# Substitutions at a nanobody interface with RPABC3

A glutamate on a strand of the target, surrounded by serine and aromatic side chains from the binder, distinguished the site. The target was the asterid protein RPABC3, a subunit shared by DNA-directed RNA polymerases I, II and III, and the binder was a 113-residue nanobody. All structures and outcomes described here were model predictions, not experimental measurements.

Target sequence: MAQLYFDDVIKVHEIDDKKYDKVSRIKAQSEELDMSLVLDVNTEIYPICVKDRFRMVLSKSLYPDGSAVTELNPQDQKKSLADKFEYVMHGLLYKMSEDTSGRDPSAEVYISFGGLQMMLKGNPTKIGKYNVDEKLFLLMRRL

Starting nanobody: DVQLVESGGGLVQPGGSLRLSCAASESISRFFAMAWYRQGPGEQRELVAVIYSSGSTSYADSVKGRFTISRDNAKNMVYLLMSNLRPEDTAVYYCNRPDDDPWGQGTQVTVSS

Residues were numbered sequentially along each chain, without an antibody scheme. In the binder's CDR1, F32 lay against target strand residues M96, S97, E98 and A107 and loop residue I127. In CDR2, S54 and S56 hydrogen-bonded to the glutamate, E98. CDR3 met target T125 and K126 in a short helix, and G128, K129 and N131 in the following loop.

## Round 1: R30I+Y52F

Binder R30 hydrogen-bonded to the backbone of target V132 and D133, while Y52 rested on target E98, T100 and P124. Next to the starting design, the R30I+Y52F variant was predicted to bind far worse. No reliable pose emerged, and the effects of the two substitutions could not be separated.

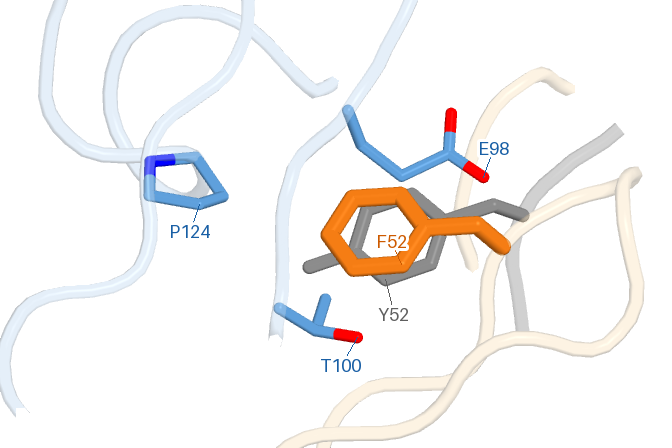
Y52F beside target E98, T100 and P124, with the old side chain gray, the new one orange and target residues blue. Here and below, any dashes link polar atoms that lie close in one sampled model; some don't hold up in repeat predictions, and the text doesn't count them.

## Round 2: R30T+Y52L

The same backbone-binding arginine became threonine, and the tyrosine over target E98, T100 and P124 became leucine. According to the prediction, this variant bound far worse than the running best. It could not be placed with confidence. Loss of the arginine, the aromatic ring or both may have been responsible.

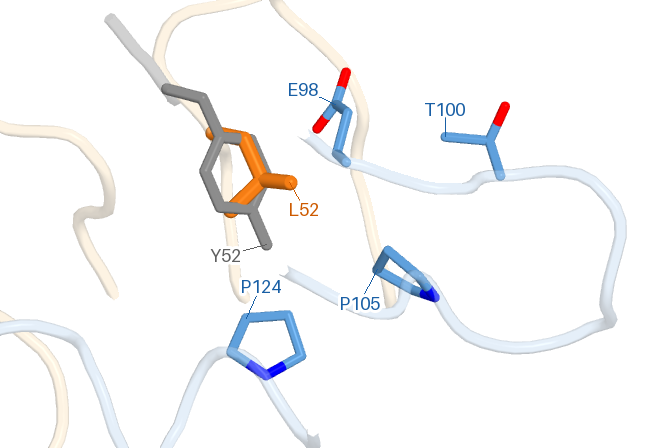
Y52L with target E98, T100, P105 and P124.

## Round 3: S54N+R97D

Binder S54 hydrogen-bonded to target E98, and R97 lay along target K129, bonding to its backbone and to N131. In the model, S54N+R97D rendered the binder far less sticky toward the target. The binding geometry was uncertain. Aspartate cannot donate arginine's hydrogen bonds, and asparagine may have fitted poorly beside E98.

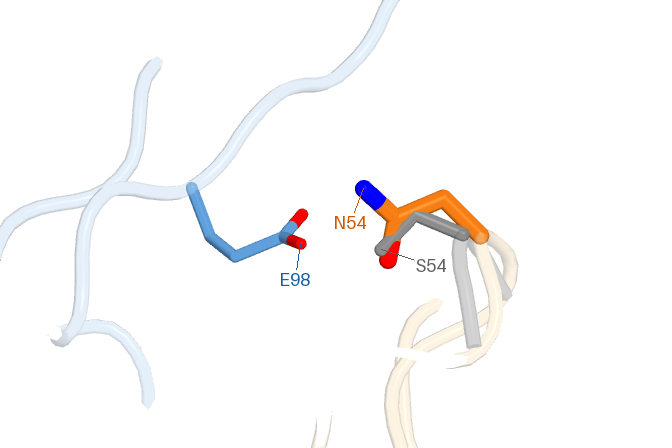
S54N near target E98, with the variant laid onto the earlier design's pose.

## Round 4: Y52F+P98D

Binder Y52 covered target E98, T100 and P124, while P98 touched target T125 and G128 and shared a backbone hydrogen bond with K129. From what the model indicated, Y52F+P98D likely enhanced binding, and the variant became the running best.

F52 kept the tyrosine's contacts and added target P105. D98 formed a salt bridge with target K129 and hydrogen-bonded to the backbone of G128 and K129. The pose shifted: binder Y37 and D99 engaged target T125, and binder S58 reached P105, while CDR1 lost contacts with target Y130, N131 and V132. An acid beside the lysine plausibly helped, although neither substitution was isolated. Tolerance of F52 here pointed to R30I as the likelier liability in round 1.

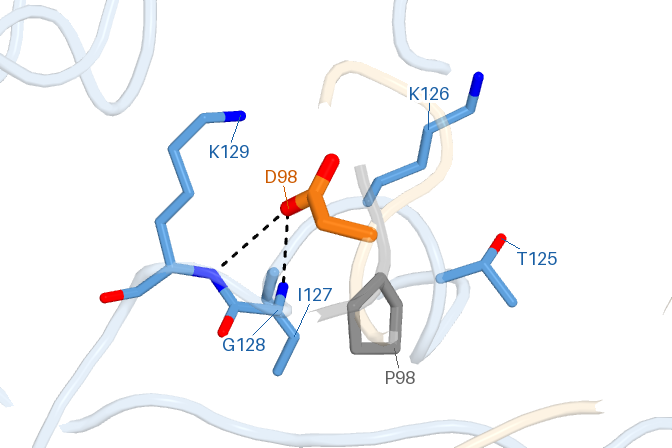
P98D with target T125, K126, I127, G128 and K129.

## Round 5: S58T+D101Y

Binder S58 touched target P105, and D101 formed a salt bridge with target K129. When S58T+D101Y was examined, predicted binding was diminished. T58 reached target T100 as well as P105, but Y101 found no stable partner. Binder F52 lost contact with T100 and P105, and D98 lost its salt bridge. The bulky tyrosine may have disturbed the fit, though this round could not assign the blame.

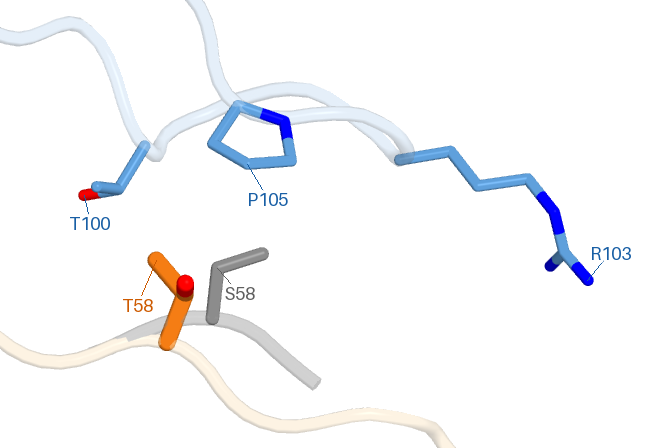
S58T with target T100, R103 and P105.

## Round 6: F52V

Binder F52 lay across target E98, T100, P105 and P124. Introducing F52V sharply lowered the computed affinity. No dependable pose remained. The short, branched valine probably could not span the surface that the ring had covered between strand and helix.

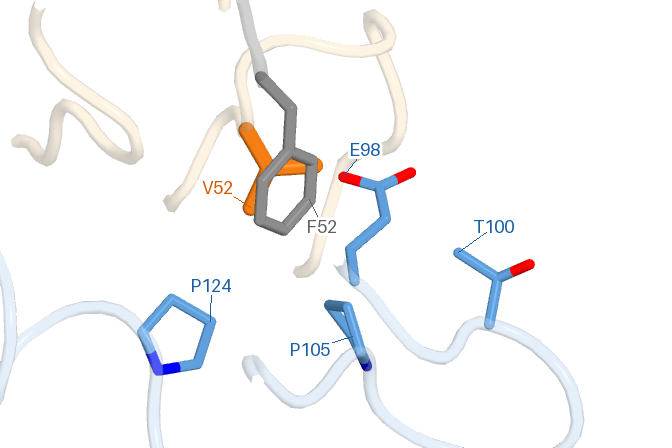
F52V with target E98, T100, P105 and P124.

## Round 7: F32Y+S56R

Binder F32 nestled among target M96, S97, E98, A107 and I127, while S56 touched and hydrogen-bonded to E98. Next to the running best, the F32Y+S56R variant was predicted to bind far worse. The model did not settle on a complex. An added hydroxyl may have suited the largely nonpolar patch poorly, or arginine may have been too large despite a charge complementary to E98.

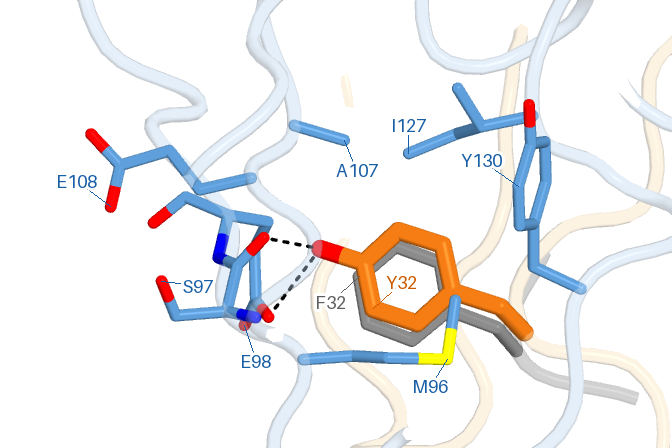
F32Y among target M96, S97, E98, A107, I127 and their neighbors.

## Round 8: F31M+S58T

Binder F31 no longer had a steady target contact, and S58 touched target P105. According to the prediction, the F31M+S58T variant bound about as well as the running best, which was retained. M31 also stayed free of the target, and T58 again added T100. That contact apparently brought little benefit here, but its harmlessness implicated D101Y in round 5.

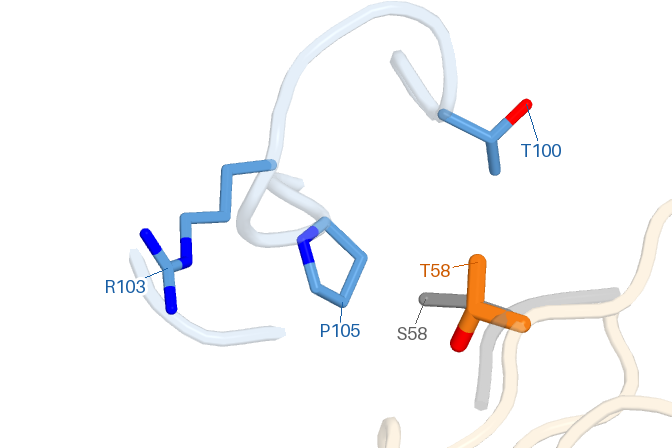
S58T beside target T100, R103 and P105.

## Round 9: A33L+S58T

Binder A33 made no lasting contact with the target, while S58 rested on target P105. In the model, A33L+S58T rendered the binder stickier, and both substitutions were carried forward.

L33 reached P124 in the target helix, and T58 touched target T100 and P105. Binder F32, Y37 and F52 lost their respective contacts with target I127, T125 and P105. Comparison with round 8 suggested that leucine's nonpolar contact with the proline mattered, although A33L was never tested alone.

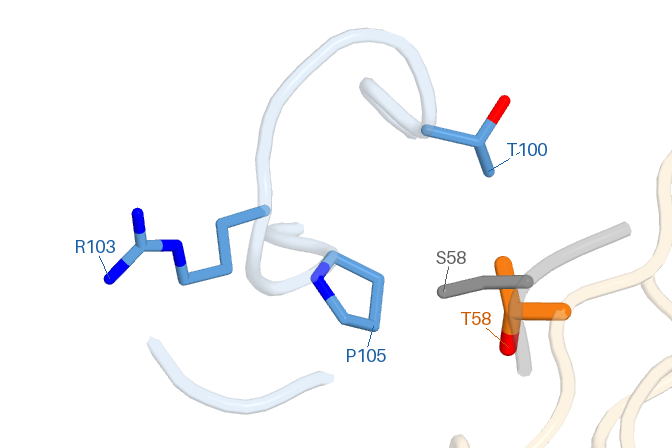
S58T near target T100, R103 and P105.

## Round 10: D101G

Binder D101 still formed its salt bridge with target K129. From what the model indicated, D101G likely enhanced binding, and this variant became the running best.

G101 made no steady contact itself. Binder R97 took over from D98 in hydrogen bonding to the backbone of target G128 and K129, and binder F32 regained target I127. Glycine's small size or flexibility may have let CDR3 settle more favorably, which tyrosine would not have allowed. The D101 salt bridge was evidently dispensable.

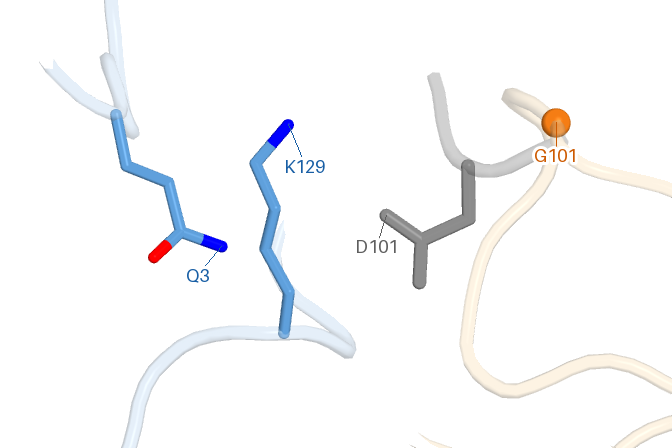
D101G with target Q3 and K129.

## Round 11: L33P+S54H

Binder L33 now touched target P124 and G128, and S54 hydrogen-bonded to target E98. When L33P+S54H was examined, predicted binding was greatly diminished. No trustworthy pose was obtained. Proline may have distorted the CDR1 backbone, and histidine, like asparagine earlier, may have crowded E98.

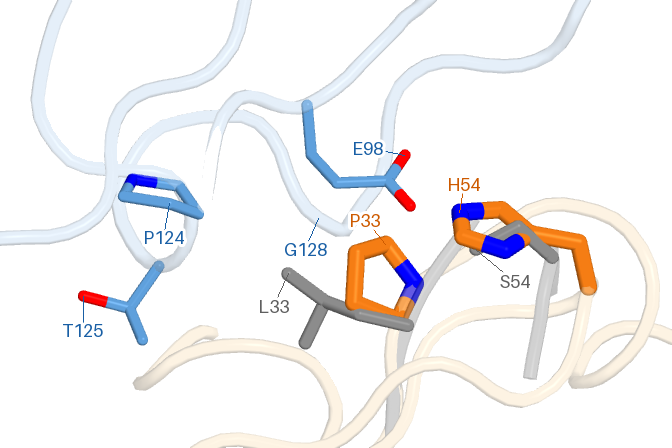
L33P+S54H with target E98, P124, T125 and G128, the variant laid onto the earlier design's pose.

## Round 12: F52I+S56D

Binder F52 covered target E98, T100 and P124, and S56 hydrogen-bonded to E98. Introducing F52I+S56D lowered the computed affinity by a wide margin. The variant's placement was unresolved. Isoleucine removed the ring, as valine had, and aspartate probably repelled E98, so either could have accounted for the loss.

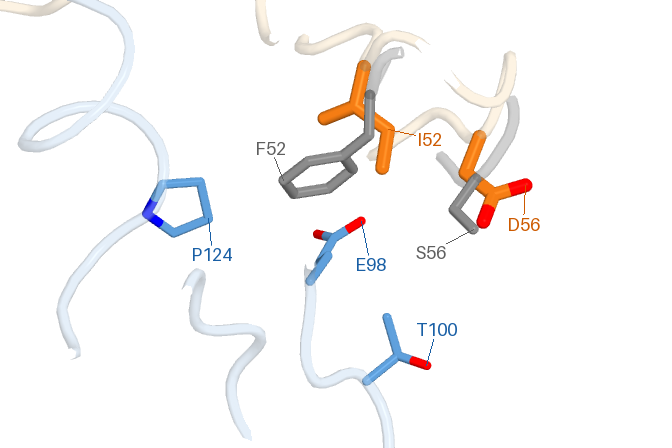
F52I+S56D with target E98, T100 and P124.

## Round 13: R97S

Binder R97 lay against target K129 and hydrogen-bonded to N131 and the backbone of G128 and K129. Next to the running best, the R97S variant was predicted to bind worse. S97 only grazed G128, and binder L33 lost contact with that glycine. Binder D98 gained contact with G128 and D100 formed a salt bridge with K129, but these apparently did not replace arginine's reach and hydrogen bonds.

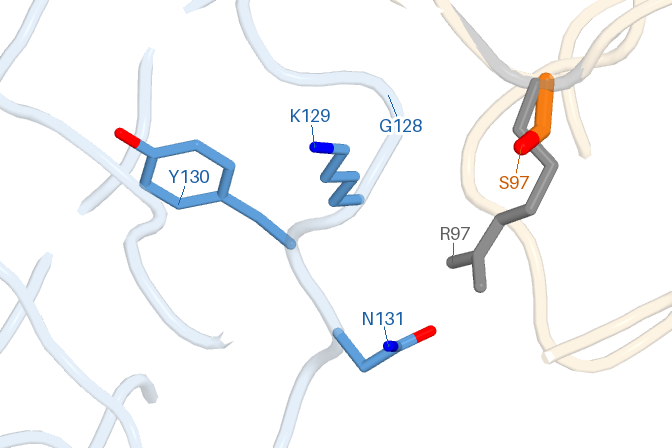
R97S with target G128, K129, Y130 and N131.

## Round 14: R97F+D99Y

Binder R97 held the target loop at G128, K129 and N131. Binder D99 lay against target T125 and K126, with a backbone hydrogen bond to the former and a salt bridge to the latter. According to the prediction, the R97F+D99Y variant bound far worse than the running best.

F97 merely brushed G128 and K129, and binder L33 again lost G128, although D98 bonded to its backbone. Y99 kept the packing and backbone bond but not the salt bridge. Losing polar contacts at both positions may explain why the drop exceeded that of R97S.

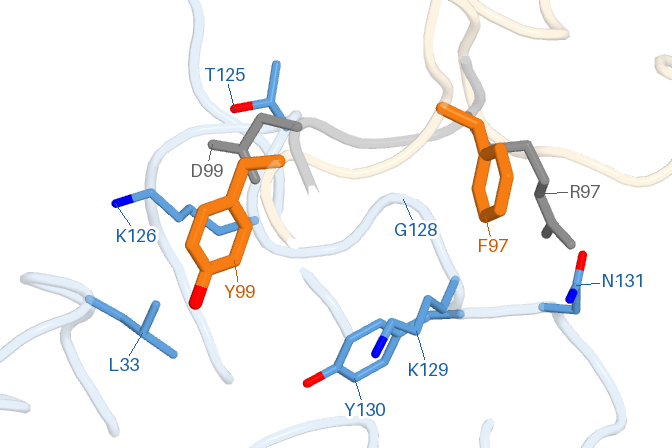
R97F+D99Y with target T125, K126, G128, K129, Y130 and N131.

## Round 15: T57R

Binder T57, in CDR2, had no persistent target contact. In the model, T57R left the binder about as sticky as before, and it was not carried forward. R57 also found no partner, which probably explained the tolerance. A salt bridge appeared between binder D100 and target K129 without evident benefit.

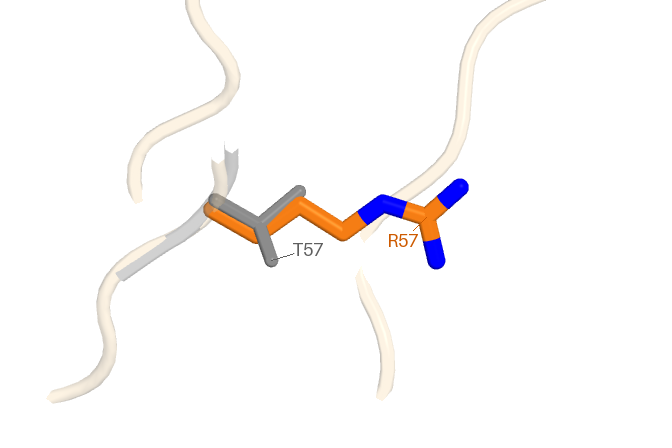
T57R, with no target residue close enough to be drawn.

## The final design: A33L+Y52F+S58T+P98D+D101G

The best design overall came from round 10. It was predicted to bind far better than the starting nanobody, and its interface was modelled with confidence.

Final nanobody: DVQLVESGGGLVQPGGSLRLSCAASESISRFFLMAWYRQGPGEQRELVAVIFSSGSTTYADSVKGRFTISRDNAKNMVYLLMSNLRPEDTAVYYCNRDDDGPWGQGTQVTVSS

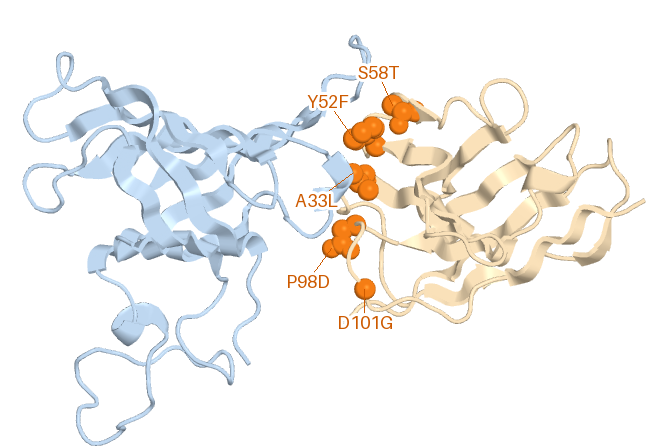
The final complex, with the target pale blue, the binder pale orange and side chains that differ from the start as orange spheres.

## What the predictions favored

The predictions favored nonpolar packing around target E98 and the short helix. Binder F32 occupied the patch from target M96 to I127, L33 met P124 and G128, framework L47 touched T125, and T58 covered T100 and P105. Binder position 52 appeared to need an aromatic ring: valine alone was very damaging, and leucine and isoleucine occurred only in poorly performing pairs. Small hydrogen-bond donors at binder positions 54 and 56 suited E98. Larger or charged residues there, tyrosine at 32 and proline at 33 all accompanied large predicted losses, though none was tested alone.

In CDR3, the predictions favored arginine at 97 to hydrogen-bond to the target loop, aspartate at 99 facing target K126, and glycine at 101 over aspartate or a bulky ring. Binder D98 arrived in an improved variant but was not a main contact in the final one. Positions 31 and 57 tolerated the substitutions tried. Salt bridges to target K129 were a poor guide to predicted affinity, and trading R97's hydrogen bonds for one was unfavorable.